# Editing a minibinder against a plasmid stabilization protein

The target was a plasmid stabilization protein from Hymenobacteraceae.

Target sequence: MAKKRIVWTKEARLDFKATLQFYNERDESSDYSRKLANEIFQIIEKLQDNFFLGRQTSDADIRVLVKGTFSIFYEIKEEEILILVIWDTRRNPDELKKYLT

Starting binder sequence: MKDLYDFYLELLESDEEDPVLDDVYQVVEVLLRMQDGAGDFDDEDLQEVIEATVKVAEELYEKSLTNPKMKEYLINFVVNATEVIANQKKELAQ

Co-folded model of the target and the binder:
Amino acid sequence: MAKKRIVWTKEARLDFKATLQFYNERDESSDYSRKLANEIFQIIEKLQDNFFLGRQTSDADIRVLVKGTFSIFYEIKEEEILILVIWDTRRNPDELKKYLT
Amino acid sequence: MKDLYDFYLELLESDEEDPVLDDVYQVVEVLLRMQDGAGDFDDEDLQEVIEATVKVAEELYEKSLTNPKMKEYLINFVVNATEVIANQKKELAQ
Repeated sequence: MAKKRIVWTKEARLDFKATLQFYNERDESSDYSRKLANEIFQIIEKLQDNFFLGRQTSDADIRVLVKGTFSIFYEIKEEEILILVIWDTRRNPDELKKYLT
Repeated sequence: MKDLYDFYLELLESDEEDPVLDDVYQVVEVLLRMQDGAGDFDDEDLQEVIEATVKVAEELYEKSLTNPKMKEYLINFVVNATEVIANQKKELAQ
């Protein structure tokens, strides 16, 4: 199957940076956040091989892939997989409202 | 000069809206995995990364002629990418 291109929204990039920086501040080290980032990169690579890995949400266009404490919300488009948000359950859950309604 | 991870964090907050940055993100993400040993990278994988790195550097260079921020990105990208690639070549040498 031909791989789709991975594209991140600006919001997803900013949210992901905020998550990584949260752990940098918690640990006063980037050791954990680097491991976390690499795990996310590997999971997203798997989406290129199988874009239906995630479950469908209440919004028919949005799927979610859960790994550990993280939820990756994404949309499958004709030529790309659009990463909408990477939500960390150890952070503020209020950000999920816009993807569940 | 930023190391690769700090460069990645800067890129995530970039105000630049140029599509070249999507290509930069993708190569930097692979370079981070390579640097940190997150995955197995054989000679074919390394060659693909080299080719992608050169292509991205060329695109950044064209943008850098009129955009100082793209020049900053080019310098950080090339310096970090060449270091990661060189180390991986050393690891793969038998």

All structures and binding effects described here were computed rather than measured, and they may be mistaken.

## 1. Mutant Y8D

The Y8D mutant's predicted affinity sank far below that of the parent sequence, at this point the starting binder. Y8, in the binder's first helix, had rested against target F16 and F41, whereas the mutant could not be placed reliably on the target. Aspartate is short and charged, so it probably both removed the aromatic packing and made this nonpolar patch costly to bury.

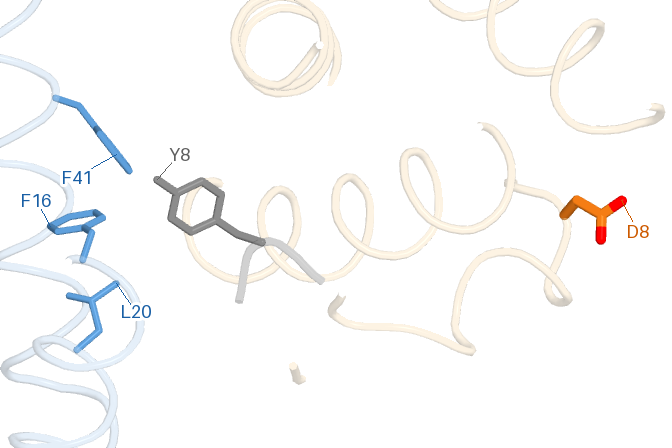
Y8D laid onto the parent's pose near target F16, L20 and F41, with the old side chain gray, the new one orange and target residues blue. In every panel, a dashed line is a polar contact in that particular model; the description keeps to bonds found in a majority of the models.

## 2. Mutant Y5E + L9F + E29F

With Y5E + L9F + E29F, binding was expected to be severely compromised. Binder Y5 had lain against target S30, S33 and R34 and hydrogen-bonded to S33. Binder L9 had met target K17 and L20, and binder E29, in the second helix, had touched target F41. The mutant gave no dependable model of the complex, and the loss could not be divided among the edits.

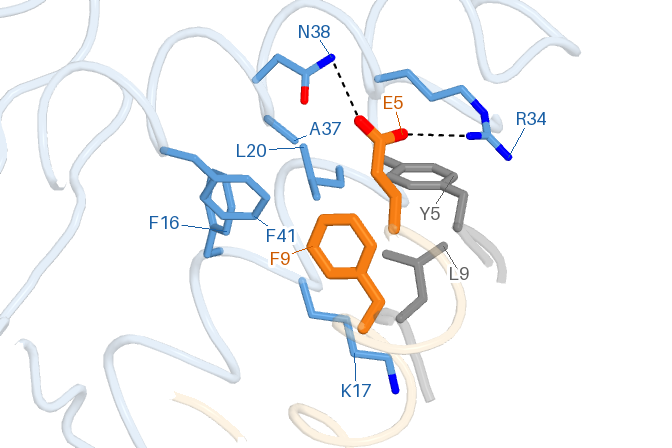
Y5E and L9F, with target residues including K17, L20 and R34.

## 3. Mutant Q26S + R33F + D36L

Modelled against the target, Q26S + R33F + D36L showed a large loss in affinity. Binder Q26 had only grazed target I6, but binder R33 had stretched along target N38, F41 and Q42 and formed a salt bridge with E45. Binder D36 had paired with target R34 and hydrogen-bonded to N38. Nonpolar side chains cannot supply those polar bonds, a plausible reason that no convincing arrangement emerged, although none of the edits was tried alone.

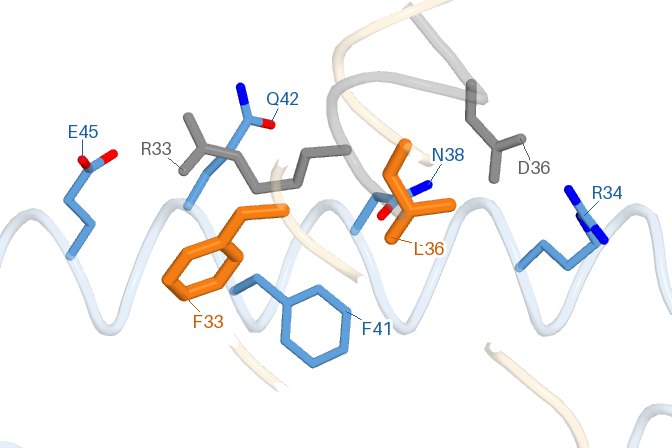
R33F and D36L laid onto the parent's pose, with target R34, N38, F41, Q42 and E45.

## 4. Mutant Y8F + Q26E + A38D

Relative to the parent sequence, Y8F + Q26E + A38D was predicted to be a far poorer binder. Phenylalanine kept the ring that had met target F16 and F41 and gave up only a hydroxyl. The other edits put negative charge where binder Q26 had brushed target I6 and where binder A38, in a loop, had leaned on target N38. With the mutant's placement uncertain, the contacts did not reveal which change mattered.

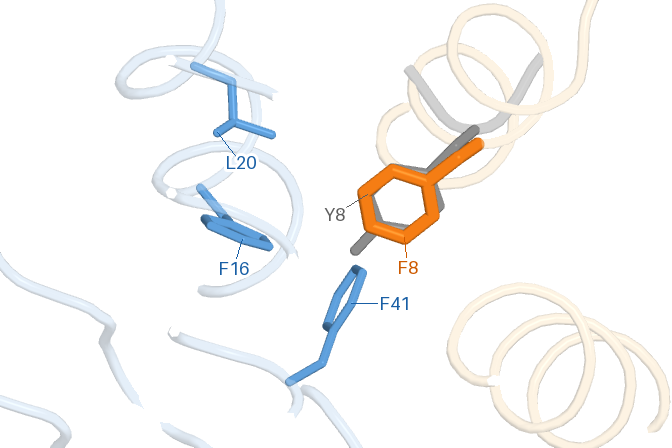
Y8F beside target F16, L20 and F41.

## 5. Mutant L9F

Predicted affinity for the L9F mutant went down sharply. Binder L9 had fitted against target K17 and L20, with a backbone hydrogen bond to K17, and phenylalanine left no well-defined complex. The larger, more rigid ring probably did not fit the space that leucine had filled. This edit was therefore damaging even without its companions in mutant 2.

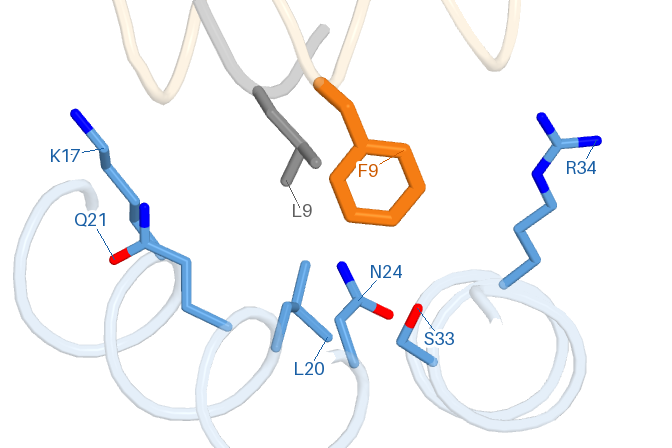
L9F among target residues including K17, L20, Q21 and N24.

## 6. Mutant D22Q

Computed binding with D22Q held about level. Binder D22, in the second helix, had formed a salt bridge with target R5, while glutamine lay against target V7 instead. Elsewhere, the backbone of binder A38 gained a hydrogen bond to target Q42. The exchange appeared roughly even, and the edit was not kept.

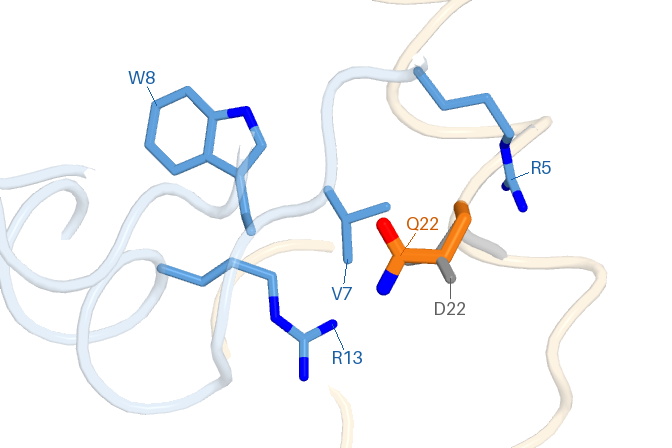
D22Q with target R5, V7, W8 and R13.

## 7. Mutant L9Y

The L9Y mutant's predicted affinity fell far below that of the parent sequence. Leucine's contacts with target K17 and L20 again gave way to a complex too uncertain to interpret. Tyrosine and phenylalanine had now both fared badly at binder position 9, which pointed to the bulk or shape of the ring as the likely difficulty.

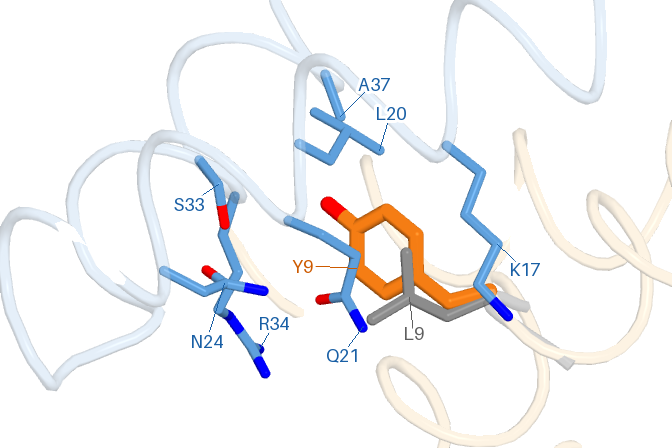
L9Y laid onto the parent's pose, with target residues including K17, L20, Q21 and N24.

## 8. Mutant D22N

With D22N, binding to the target was expected to improve. The salt bridge from binder D22 to target R5 disappeared, and asparagine made only glancing contact with that arginine. The contacts did not explain the gain, though an exposed salt bridge often contributes little because both charges are already well solvated. This mutant became the parent sequence.

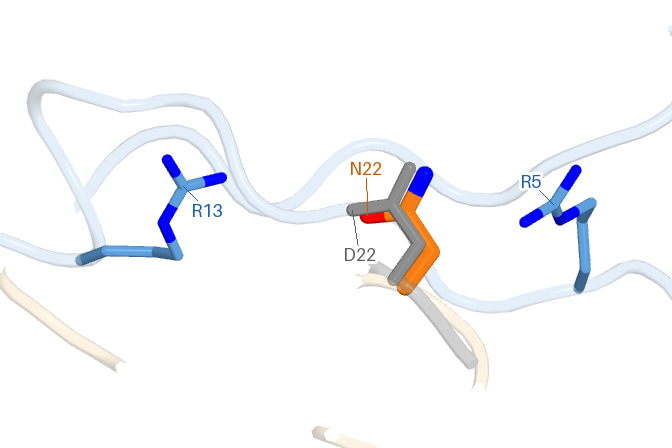
D22N with target R5 and R13.

## 9. Mutant Y25L + Q26N + E29Q

Modelled against the target, Y25L + Q26N + E29Q showed a gain in affinity. Binder L25 still lay against target R13 but lacked the tyrosine's hydrogen bond to it. Binder N26 kept the hydrogen bond to the backbone of target I6 that Q26 had made in the parent, and binder Q29 stayed against target F41.

Target R13 also acquired hydrogen bonds to the binder's backbone at L11, L12 and S14. The smaller leucine may have freed the arginine to reach the end of the first helix, and neutral glutamine may have suited a phenyl ring better than glutamate did. No edit was isolated, and all three were carried into the parent sequence.

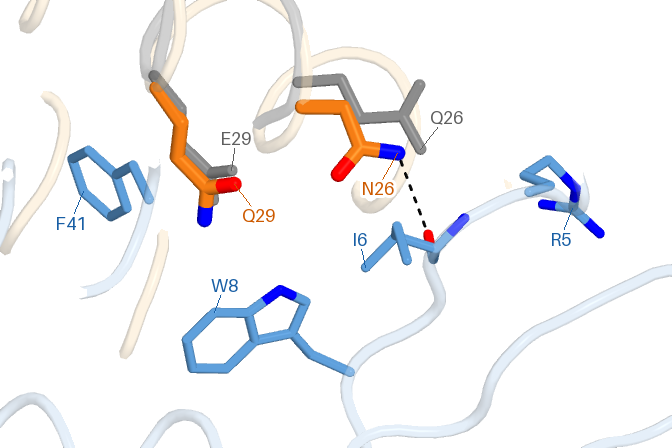
Q26N and E29Q with target R5, I6, W8 and F41.

## 10. Mutant L32H

Relative to the parent sequence, L32H was predicted to make a poorer binder. Histidine kept leucine's contact with target F41, reached target R34 and hydrogen-bonded to target N38. However, R34 lost its hydrogen bond to binder Q35 and its salt bridge with binder D36, pairing with binder D3 instead. The new contacts apparently did not repay that rearrangement or the loss of a nonpolar side chain.

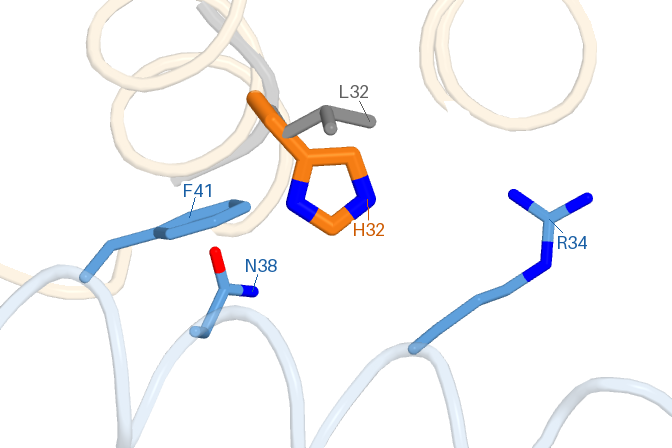
L32H with target R34, N38 and F41.

## 11. Mutant L21H + Q29Y + L32Y

Predicted affinity for L21H + Q29Y + L32Y went down steeply. Binder H21 lost leucine's faint contact with target R13. Binder Y29 lay against target A37 and F41 and hydrogen-bonded to A37 and N38, while binder Y32 left target F41 for R34.

Among other shifts, binder R33 also lost contact with target F41, and binder L11 lost its backbone bond to target R13. The paired tyrosines may have crowded this surface, although their effects could not be separated from that of L21H.

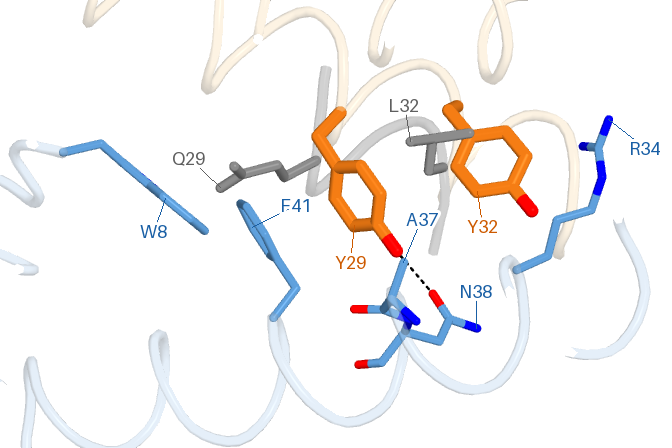
Q29Y and L32Y with target W8, R34, A37, N38 and F41.

## 12. Mutant D6E

Computed binding with D6E was essentially unchanged. Neither aspartate nor glutamate at this position in the binder's first helix made lasting contact with the target. Lengthening the side chain while preserving its charge presumably altered little, and the parent sequence was retained.

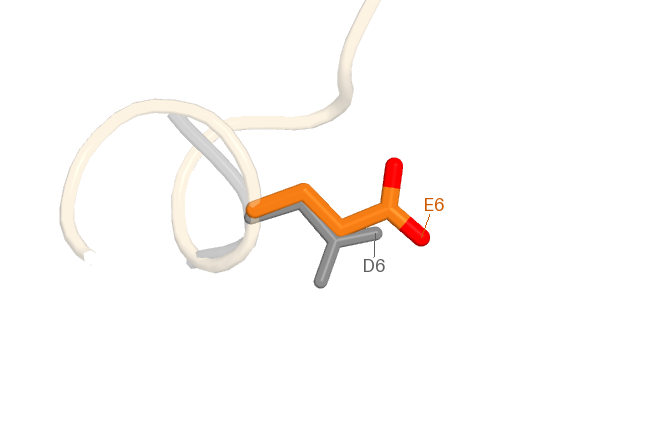
D6E in the binder, with no target residue close enough to draw.

## 13. Mutant E58K

The E58K mutant's predicted affinity dropped far below that of the parent sequence. Position 58, in the binder's third helix, had no stable target contact before or after the edit. Even so, target R34 exchanged binder Q35 and D36 for D3, and target R13 traded a backbone bond at binder L11 for one at E16. The charge reversal might have disturbed the binder's fold or weakened its attraction to a site rich in basic residues, but no direct contact explained it.

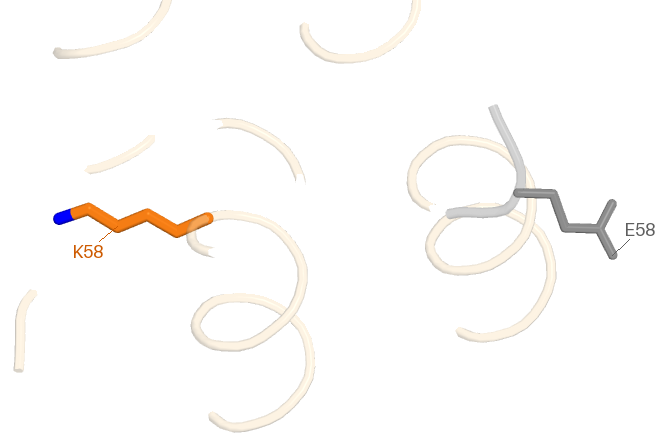
E58K with the parent binder laid onto the mutant's pose and no target residue close enough to draw.

## 14. Mutant L32I

With L32I, binding was expected to be largely unaffected. Isoleucine met target F41 as leucine had, while binder Y5 exchanged its packing against target S33 for a hydrogen bond to that residue's backbone. Either aliphatic isomer seemed to suit the phenyl ring, unlike the more polar histidine. The parent sequence kept leucine.

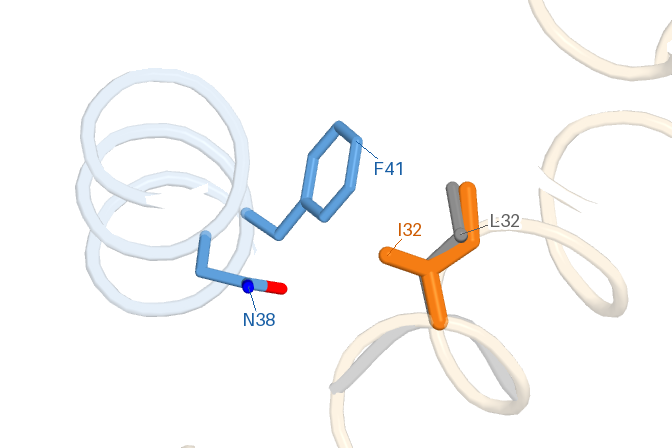
L32I with target N38 and F41.

## 15. Mutant Q29F

Modelled against the target, Q29F showed a large loss in affinity. Binder Q29 had rested on target F41, and the mutant had no trustworthy bound arrangement. Although phenyl rings often pack well together, there may have been room here only for a slender, flexible side chain. That reading agreed with mutants 2 and 11, which also carried rings at binder position 29.

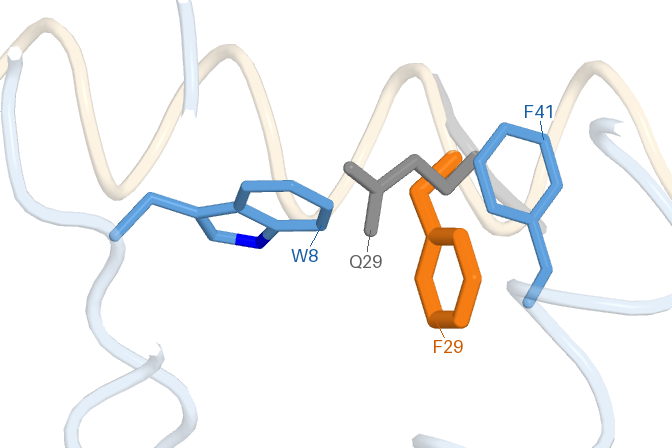
Q29F with target W8 and F41.

## 16. Mutant K71A

Relative to the parent sequence, K71A was predicted to make a better binder. Neither lysine nor alanine at this position in the binder's fourth helix engaged the target consistently, so the contacts offered no explanation. Alanine favors helices, and removing a positive charge could have eased the approach to a basic surface, but both ideas remained conjecture. The edit joined the parent sequence.

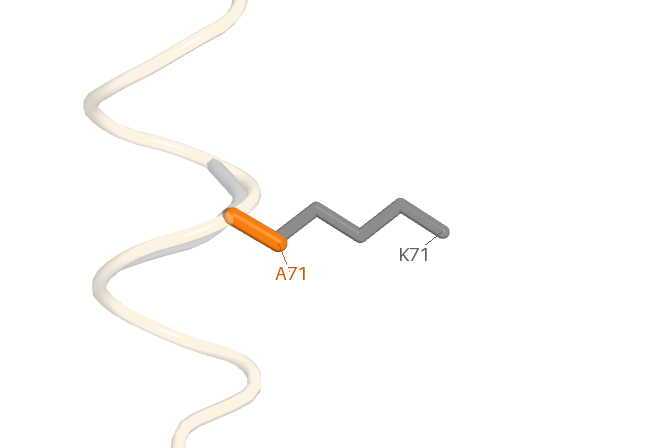
K71A in the binder, with no target residue near enough to appear.

## 17. Mutant N22D

Predicted affinity for the N22D mutant stayed about the same. In the parent sequence, binder N22 had by now settled against target V7 and hydrogen-bonded to the target backbone at I6 and W8. Aspartate kept the V7 contact but replaced those bonds with the salt bridge to target R5. The advantage of asparagine in mutant 8 thus seemed to depend on the surrounding sequence. N22 was retained.

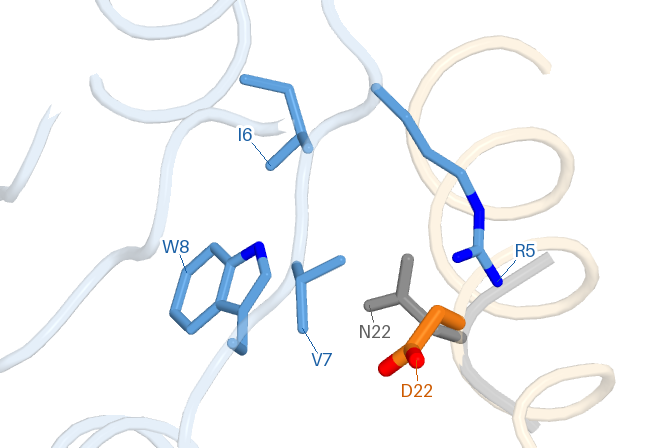
N22D with target R5, I6, V7 and W8.

## 18. Mutant K63E + M70F + V84T

Computed binding with K63E + M70F + V84T worsened. These positions, in the binder's third and fourth helices, made no persistent target contact in either sequence. Target R34 nevertheless left binder Q35 and D36 for D3, and the backbone of binder R33 gained a hydrogen bond to target N38. Altered packing within the binder was a possible cause, though no single edit could be blamed, and none was kept.

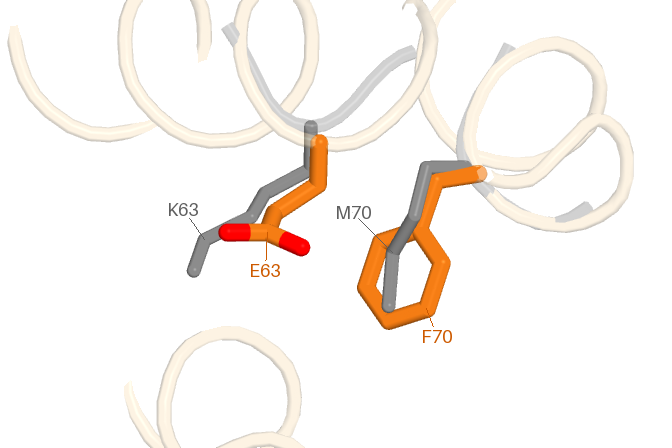
K63E and M70F in the binder, with no target residue near enough to appear.

## The resulting binder and the target's preferences

The best design was mutant 16, which carried D22N + Y25L + Q26N + E29Q + K71A. It was predicted to bind far better than the starting binder, and its interface was modelled with confidence.

Final binder sequence: MKDLYDFYLELLESDEEDPVLNDVLNVVQVLLRMQDGAGDFDDEDLQEVIEATVKVAEELYEKSLTNPKMAEYLINFVVNATEVIANQKKELAQ

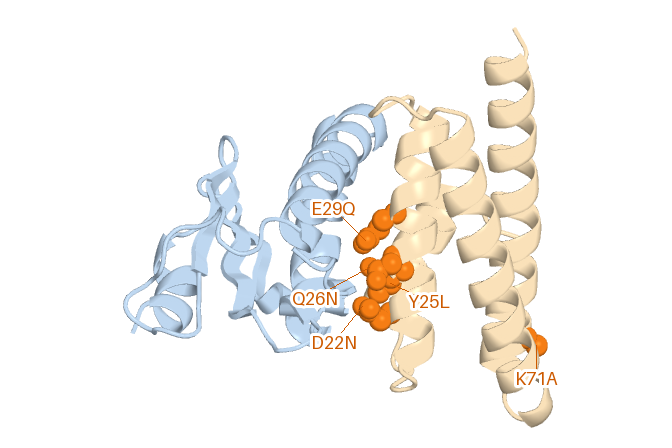
The whole final complex, with the target pale blue, the binder pale orange and the side chains that differ from the start as orange spheres.

In the binder's first helix, the predictions favored keeping Y5 against target S30, S33 and R34, and the aromatic Y8 against target F16 and F41. Binder L9 and L12 supplied aliphatic packing around target K17, while acidic binder residues E13 and, in the following loop, D15 paired with target K17 and K10. The nearby binder backbone held target R13, which also rested against binder L25.

In the second helix, the favored design had short amides at positions 22 and 26 to bond with the target's strand backbone, although aspartate served about equally at 22 in the end. Target F41 was best matched by a slender residue such as glutamine at binder position 29 and by leucine or isoleucine at 32. Binder R33 paired with target E45, and binder Q35 and D36 held target R34, an arrangement lost in several mutants with weaker predicted binding.

The predictions disfavored aspartate at binder position 8, aromatic rings at 9 and 29, histidine at 32, and the combination that made 33 and 36 nonpolar. Away from the interface, they favored glutamate at 58 and alanine at 71, in each case over lysine.